The starting design is an antibody Fv modelled against the small ribosomal subunit protein bS6 from Candidatus Shapirobacteria. VH sits over the target's N-terminal stretch and C-terminal tip, while VL lies across the face of its β-sheet.

Target sequence: MKESNYKYEVIVALNPKTESKDKEKTIKLIEDKVTSMAFSINNRENLGNKELAYKIKGLEKGDFWVFTIGGDKPIKSAEFKLFLNRDLQVIRYLILKI

Starting Fv: VH: QVQLQQSGPELVRPGASVKMSCKASGYTFTNYVMHWVKQRPGQALEWIGMIDPEDGDTTLNQKFRGKATLNVDKSSNTAYMQLSSLTSEDSAVYYCARLQTRGAYWGQGTTLTVSS VL: DIQMTQSPASLSASVGETVTITCRASENVFLVLTWYQQKQGKSPQLLVYNIDRLAEGVPSRFSGSGSGTQFSLKINSLQPEDFGGYFCQHKGEDSLTFGGGTKLEVK

Modelled complex:
């Protein structure tokens, strides 16, 4: 796969109580959003459940995922954050330029 | 193998400027940002900033605005940092680094000594 | 920017002992908390990333833990090669901050 000029690590904590089918749907929605912004997904890793600093939406843990993505233009950060903020299964996220 | 080869030690007088380099090999230079970090003897590391070699976009730590200038030369796969108006506080080892969540690649460091 | 306060600054221990080094963040850390080893005069070497994941080639006697604002690096059964410097790092979207470091010395 061809490497891209703008790369990011997108870290997402999902609701750990979500059934596997619904987690798969959420992951696909995130991946589809990334693709719709003209980014490719170079890697996806599930880090498993980890403790949160404090309860978030009543949850003490999150199911952590890291996406490595690449594109030919800088990511539309505001658009992507708006999408992530609207997803009920997404507890928190971070977008890191690498 | 990813390698970051930094320029040699510098001895300069106060008030001067210095430019040091970091040559990257083993990966596509323009695909990853380059970080610069300062470490004074016996002290903690300090982040200076980062530059995207693709377009030159730079983010600097507020403490280093006006002190450090970051540049790249794509044709030589080399990142540069210039430090201006040198004082003894600038005497340190300076590192370039490529930092990812799962990995870190550091240059060997460039020692700068500012002495009258 | 998240400030990292590391303790202890200096630690003496014998081969075979277990030691723990702590970093405290000024704000909650989401995930990207990293531990490095740094021998005197050398560049940092990655030990632990994302709080508790060992870097490739790092012995299992090293472990990271923590959440929120409190993080620890534990070294079980110290070996002679483990003496040196250690520090934590936090990576944010537009910043990188480091703990003050811990000098681990042979007793």
């Amino acid at each position: 796969m061809k490497e891209s000029n703008y790369k990011y690590e997108v870290i997402v904590a999902l609701n750990p109580k979500t059934e596997s089918k619904d987690k798969e749907k959420t992951i696909k929605l995130i991946e589809d959003k990334v693709t719709s912004m003209a980014f490719s997904i170079n890697n996806r890793e599930n880090l498993g459940n980890k403790e949160l600093a404090y309860k978030i939406k009543g949850l003490e843990k999150g199911d952590f995922w890291v996406f490595t993505i690449g594109g030919d233009k800088p990511i539309k950060s505001a658009e992507f954050k708006l999408f992530l903020n609207r997803d009920l299964q997404v507890i928190r996220y971070l977008i890191l330029k690498i | 193998q990813v390698q970051l080869q930094q320029s040699g030690p510098e001895l300069v007088r106060p008030g001067a400027s210095v430019k040091m380099s970091c040559k990257a090999s083993g990966y596509t230079f323009t695909n990853y940002v380059m970080h610069w970090v300062k470490q004074r003897p016996g002290q903690a590391l300090e982040w200076i900033g980062m530059i995207d070699p693709e377009d030159g976009d730079t983010t600097l730590n507020q403490k280093f605005r006006g002190k450090a200038t970051l540049n790249v030369d794509k044709s030589s796969n080399t990142a540069y940092m210039q430090l201006s108006s040198l004082t003894s506080e600038d005497s340190a080892v300076y590192y370039c680094a490529r930092l990812q969540t799962r990995g870190a690649y550091w240059g060997q460091g460039t020692t700068l000594t500012v002495s009258s | 920017d998240i400030q990292m306060t590391q303790s202890p600054a200096s630690l003496s221990a014998s081969v075979g002992e277990t030691v723990t080094i702590t970093c405290r963040a000024s704000e909650n850390v989401f995930l990207v908390l990293t531990w490095y080893q740094q021998k005197q005069g050398k560049s940092p070497q990655l030990l632990v990333y994302n709080i508790d994941r060992l870097a490739e080639g790092v012995p299992s006697r090293f472990s990271g833990s923590g959440s929120g604002t409190q993080f620890s690096l534990k070294i079980n059964s110290l070996q002679p090669e483990d003496f040196g410097g250690y520090f934590c790092q936090h990576k944010g979207e537009d910043s990188l901050t480091f703990g003050g470091g811990t000098k681990l010395e042979v007793k």

Everything here is computed rather than measured, with each effect coming from a comparison of predicted structures and their interfaces. Numbering runs sequentially along each chain, with no antibody scheme. Residues labelled VH or VL are the binder's, and the rest are the target's.

At the outset, VL F30 and VL L31 cover a largely hydrophobic patch around target I11 and F64. Salt bridges surround it: VH D52 and VH D57 to K97, VH R102 to E45, VL D52 to K50, and VL E93 to K81. Each variant is compared with the parent, meaning the best design so far.

It is VH N31S that is evaluated first, and the result is a tighter predicted binder than the parent. In CDR-H1, the asparagine hydrogen-bonds to target E3. Serine bonds to the backbone of S4 instead, and neighbouring VH T30 gains a hydrogen bond to N5. The shorter side chain probably lets the loop settle against the target's N-terminal stretch. This variant becomes the parent.

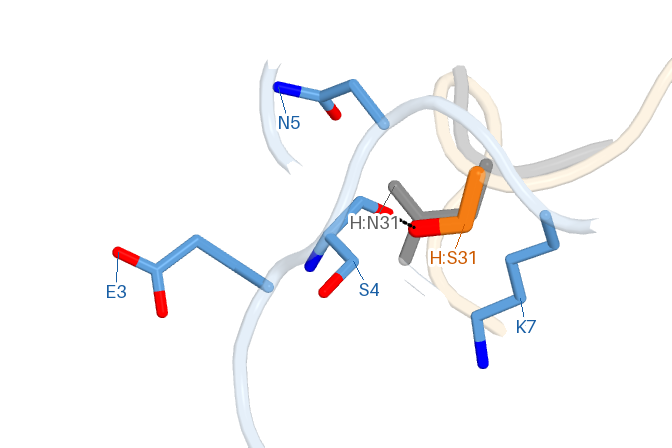
VH N31S beside target E3, S4, N5 and K7, with the old side chain in gray, the new one in orange and target residues in blue. Only one of the repeated predictions is pictured each time, with dashes for its possible hydrogen bonds; the text goes by what most predictions agree on, which may be fewer bonds.

For VL K91R, the model expects binding to rise. The CDR-L3 lysine only grazes target K97 and I98, whereas arginine rests against L96 and hydrogen-bonds to the K97 backbone. Its longer reach and flat guanidinium group plausibly suit this strand. Some contacts from the starting design also return: VH D57 with K97, and VL E93 with I95. The mutation is carried forward.

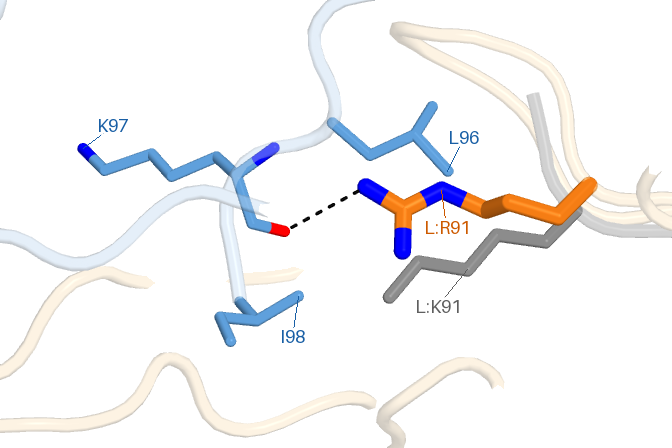
VL K91R with target L96, K97 and I98.

In the VH T101H variant, the predicted bond with the target is about as strong as in the parent. This CDR-H3 threonine hydrogen-bonds to target E9 through both backbone and side chain. Histidine keeps the backbone bond and the packing on E9 and adds contact with V66, but the side-chain bond goes, as does VL V32's contact with L96. Gains and losses may cancel, and the parent stays.

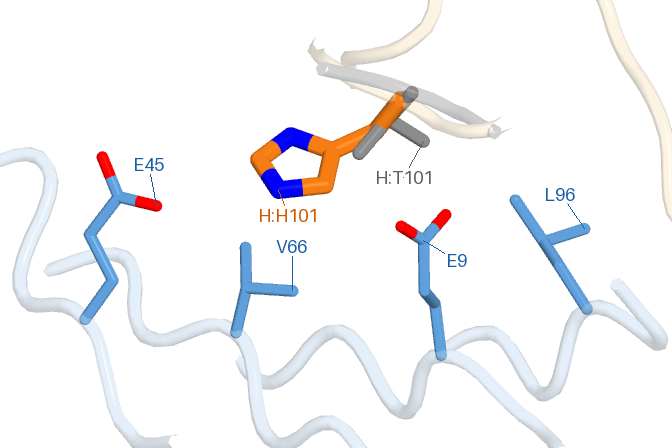
VH T101H with target E9, E45, V66 and L96.

With VH D52N and VH E54N evaluated together, the result is a tighter predicted binder. In CDR-H2, position 52 trades its salt bridge with target K97 for a hydrogen bond to the N5 backbone. Position 54 goes from simply lying against N5 and Y6 to hydrogen-bonding with both, and VL R53 gains a salt bridge to E45. Neutral amides may suit this uncharged polar spot and ease repulsion within a very acidic loop. Neither mutation can be credited alone, and both go into the parent.

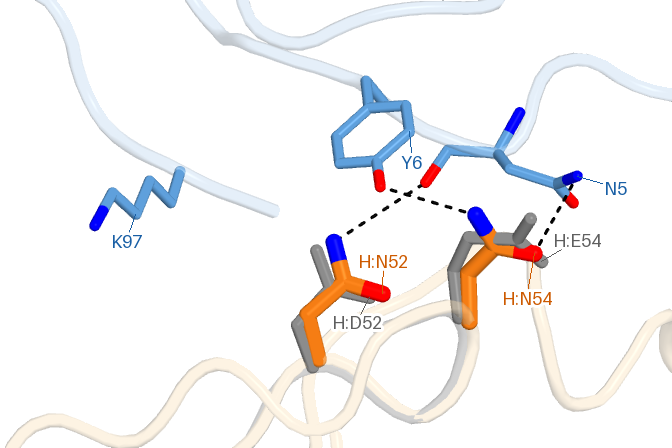
VH D52N and VH E54N with target N5, Y6 and K97.

For VH S31V plus VH V33P, the model expects binding to fall sharply. Valine at 31 touches target E3, S4 and K7 but has no hydroxyl to bond with the S4 backbone. Proline at 33 still meets I98, yet loses K97 and the backbone-to-backbone hydrogen bond with I98, consistent with its lack of an amide hydrogen. VH Y32 loses its bond to E3, and both it and VH Q100 come off I98. Either mutation could be responsible, and both are dropped.

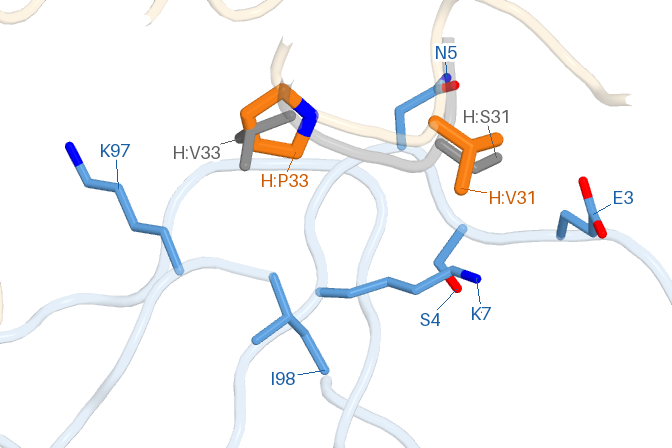
VH S31V and VH V33P with target E3, S4, N5, K7, K97 and I98.

In the VH N54F variant, predicted binding is about as strong as the parent's. The ring lies against target N5 and Y6 in place of the asparagine's hydrogen bonds, and the VL R53 bridge to E45 disappears. Packing can apparently stand in for polar contacts here. The parent keeps asparagine.

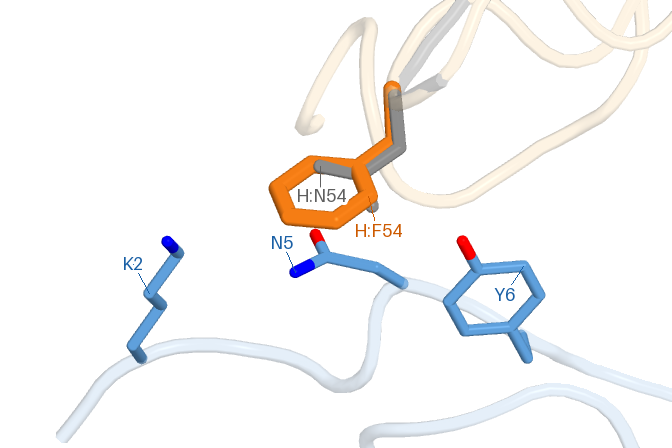
VH N54F with target K2, N5 and Y6.

Next it is VH Q100E, and the resulting Fv is predicted to bind about as tightly as the parent. Both CDR-H3 side chains lean on target I98, which their similar shapes allow. Glutamate also brings a negative charge near E9, with no evident net cost. It is not adopted.

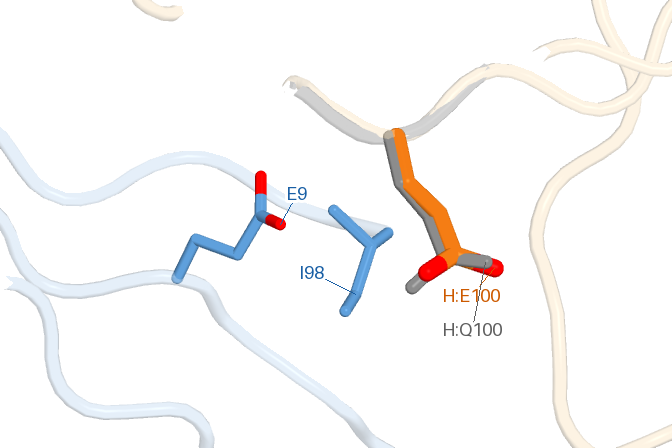
VH Q100E with target E9 and I98.

For VL L31I, the model expects binding to hold. Isoleucine keeps the CDR-L1 leucine's contacts with target I11, K50 and F64 but misses L47, and VL N28 slips off Y54. Covering the middle of the hydrophobic patch seems to be enough. Leucine stays.

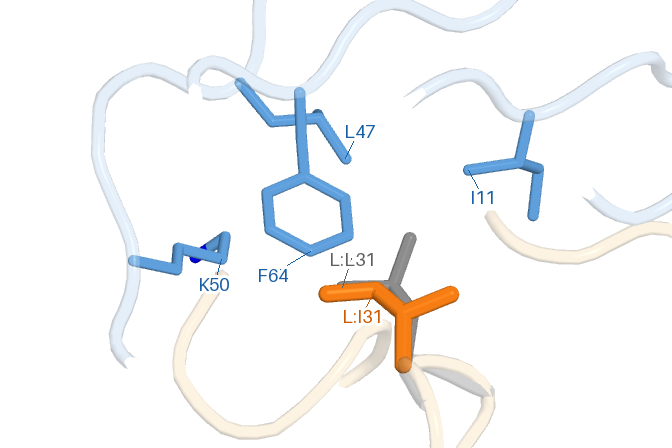
VL L31I with target I11, L47, K50 and F64.

In the VH T58I variant, the modelled bond is about as strong as in the parent. Neither residue at this CDR-H2 position makes lasting contact with the target, so the extra hydrophobicity has nothing to act on. The VL R53 bridge to E45 is again lost without apparent cost. The parent is unchanged.

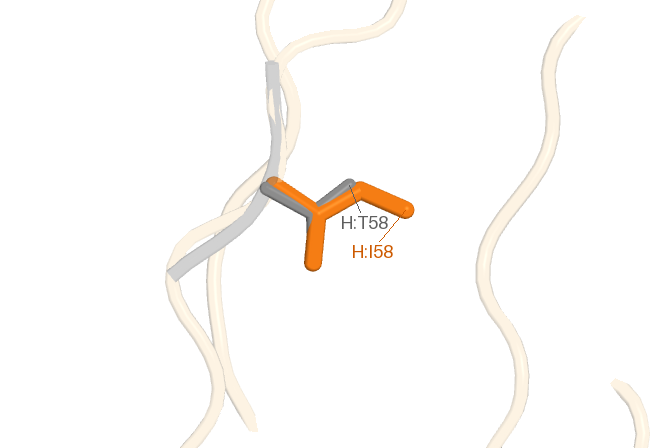
VH T58I, with no target residue near enough to draw.

When VH S31Y and VH T59R are evaluated together, the result is a looser predicted binder. Tyrosine spreads over target E3, S4, N5 and K7 but gives up the S4 backbone bond, while VH T28 and VH Y32 lose their bonds to E3 and K7, respectively. In CDR-H2, arginine puts a positive charge beside K97, which threonine only brushed. That lysine loses its bridge to VH D57 and gains one to VL D94. Crowding and repulsion are both plausible causes, and the pair is discarded.

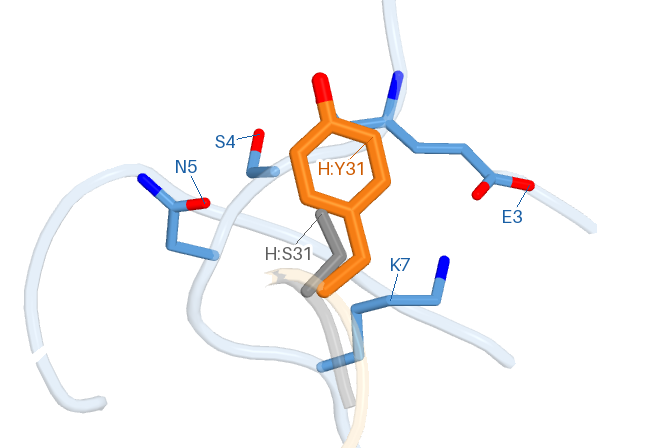
VH S31Y with target E3, S4, N5 and K7.

For VL E93M, the model expects binding to fall steeply. The CDR-L3 glutamate forms a salt bridge with target K81 on the helix, hydrogen-bonds to the I95 backbone and rests on L94 and I95. Methionine only skims this area. VL R91 gains a bridge to E9 but loses its K97 backbone bond, and the contacts of VH V33 with K97 and VH T101 with E9 thin out. The carboxylate likely anchors the loop and so supports neighbouring contacts. Glutamate stays.

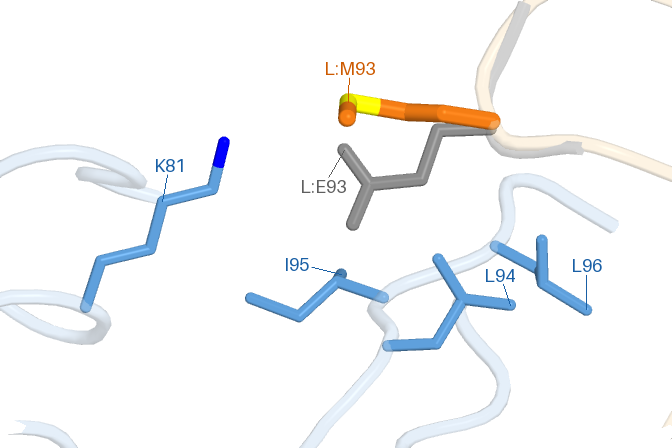
VL E93M with target K81, L94, I95 and L96.

In the VH T101S variant, the predicted bond is about as strong as in the parent. Serine keeps both hydrogen bonds to target E9 and loses only the packing against it. Threonine, histidine and serine all share the backbone bond, which suggests it matters more than the side chain. The parent is retained.

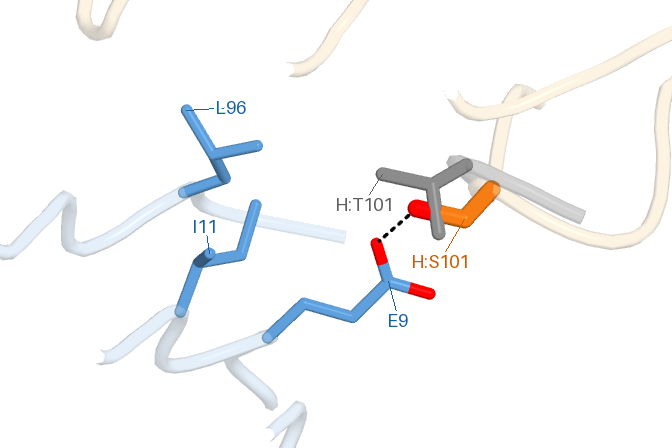
VH T101S with target E9, I11 and L96.

With VL R53Q under evaluation, the Fv is predicted to bind about as tightly as the parent. The CDR-L2 arginine's bridge to target E45 gives way to a glancing contact with K50. That bridge looks dispensable, perhaps because VH R102 already pairs with E45. The mutation is not kept.

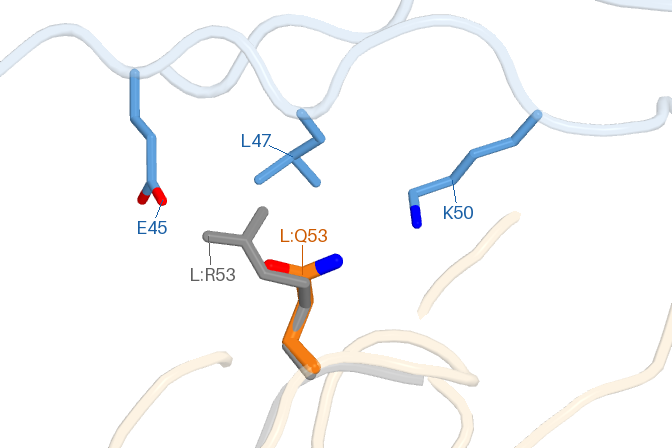
VL R53Q with target E45, L47 and K50.

For VL V29I, the model expects binding to stay level. The CDR-L1 valine hardly reaches target A53, and isoleucine makes no consistent contact, so this side chain probably contributes little directly. Valine remains.

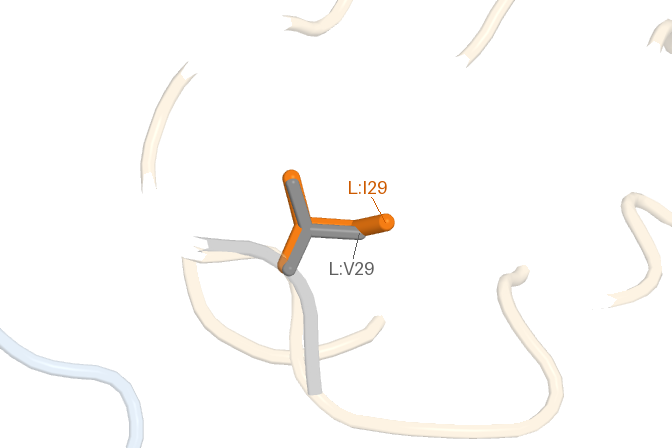
VL V29I, with no target residue close enough to show.

In the variant combining VL V32T and VL R53Q, predicted binding is about as strong as the parent's. Threonine only brushes target I11, L94 and L96, where the CDR-L1 valine sat against L96. Glutamine again gives up the E45 bridge and grazes K50. VL L31 also loses L47, and VH T101 its packing on E9. Since VL R53Q alone makes little difference, the similarly shaped threonine appears tolerated too. Neither is carried forward.

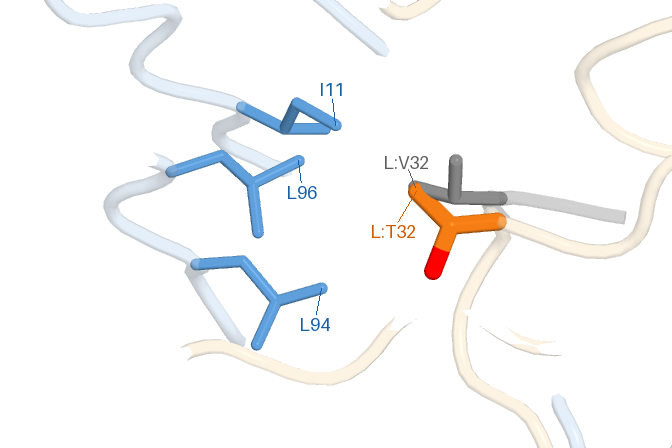
VL V32T with target I11, L94 and L96.

The best design overall carries VH N31S, VH D52N, VH E54N and VL K91R. It is predicted to bind far better than the starting Fv, with a confidently modelled interface.

Final Fv: VH: QVQLQQSGPELVRPGASVKMSCKASGYTFTSYVMHWVKQRPGQALEWIGMINPNDGDTTLNQKFRGKATLNVDKSSNTAYMQLSSLTSEDSAVYYCARLQTRGAYWGQGTTLTVSS VL: DIQMTQSPASLSASVGETVTITCRASENVFLVLTWYQQKQGKSPQLLVYNIDRLAEGVPSRFSGSGSGTQFSLKINSLQPEDFGGYFCQHRGEDSLTFGGGTKLEVK

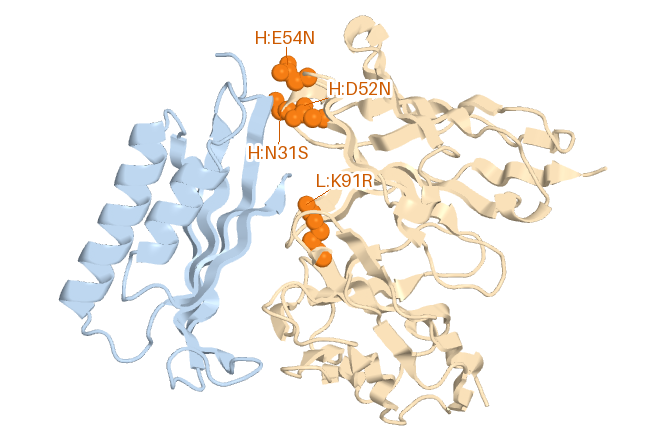
The whole final complex, with the target in pale blue, the binder in pale orange and side chains that differ from the start as orange spheres.

For this target, the predictions favor gripping the backbone of the C-terminal stretch: glutamate at VL 93 for I95 and the nearby K81 charge, arginine at VL 91 for K97, and a free backbone amide at VH 33 for I98. Along the target's N-terminal stretch, they favor a small serine at VH 31 and neutral residues at VH 52 and 54, where the latter can be an amide or a ring.

The best model also covers the I11 and F64 patch with VL F30 and an aliphatic VL 31, and pairs VH D57 with K97, VL D52 with K50 and VH R102 with E45. VL F30 and those three charged residues were never mutated, so their importance is inferred from contacts alone. VH 58, 100 and 101 and VL 29, 32 and 53 tolerate the substitutions tried.

The clearest thing to avoid is swapping the VL 93 carboxylate for a hydrophobic side chain. Proline at VH 33, larger residues at VH 31 and a positive charge at VH 59 beside target K97 are also suspect, though each is predicted to weaken binding only as part of a pair.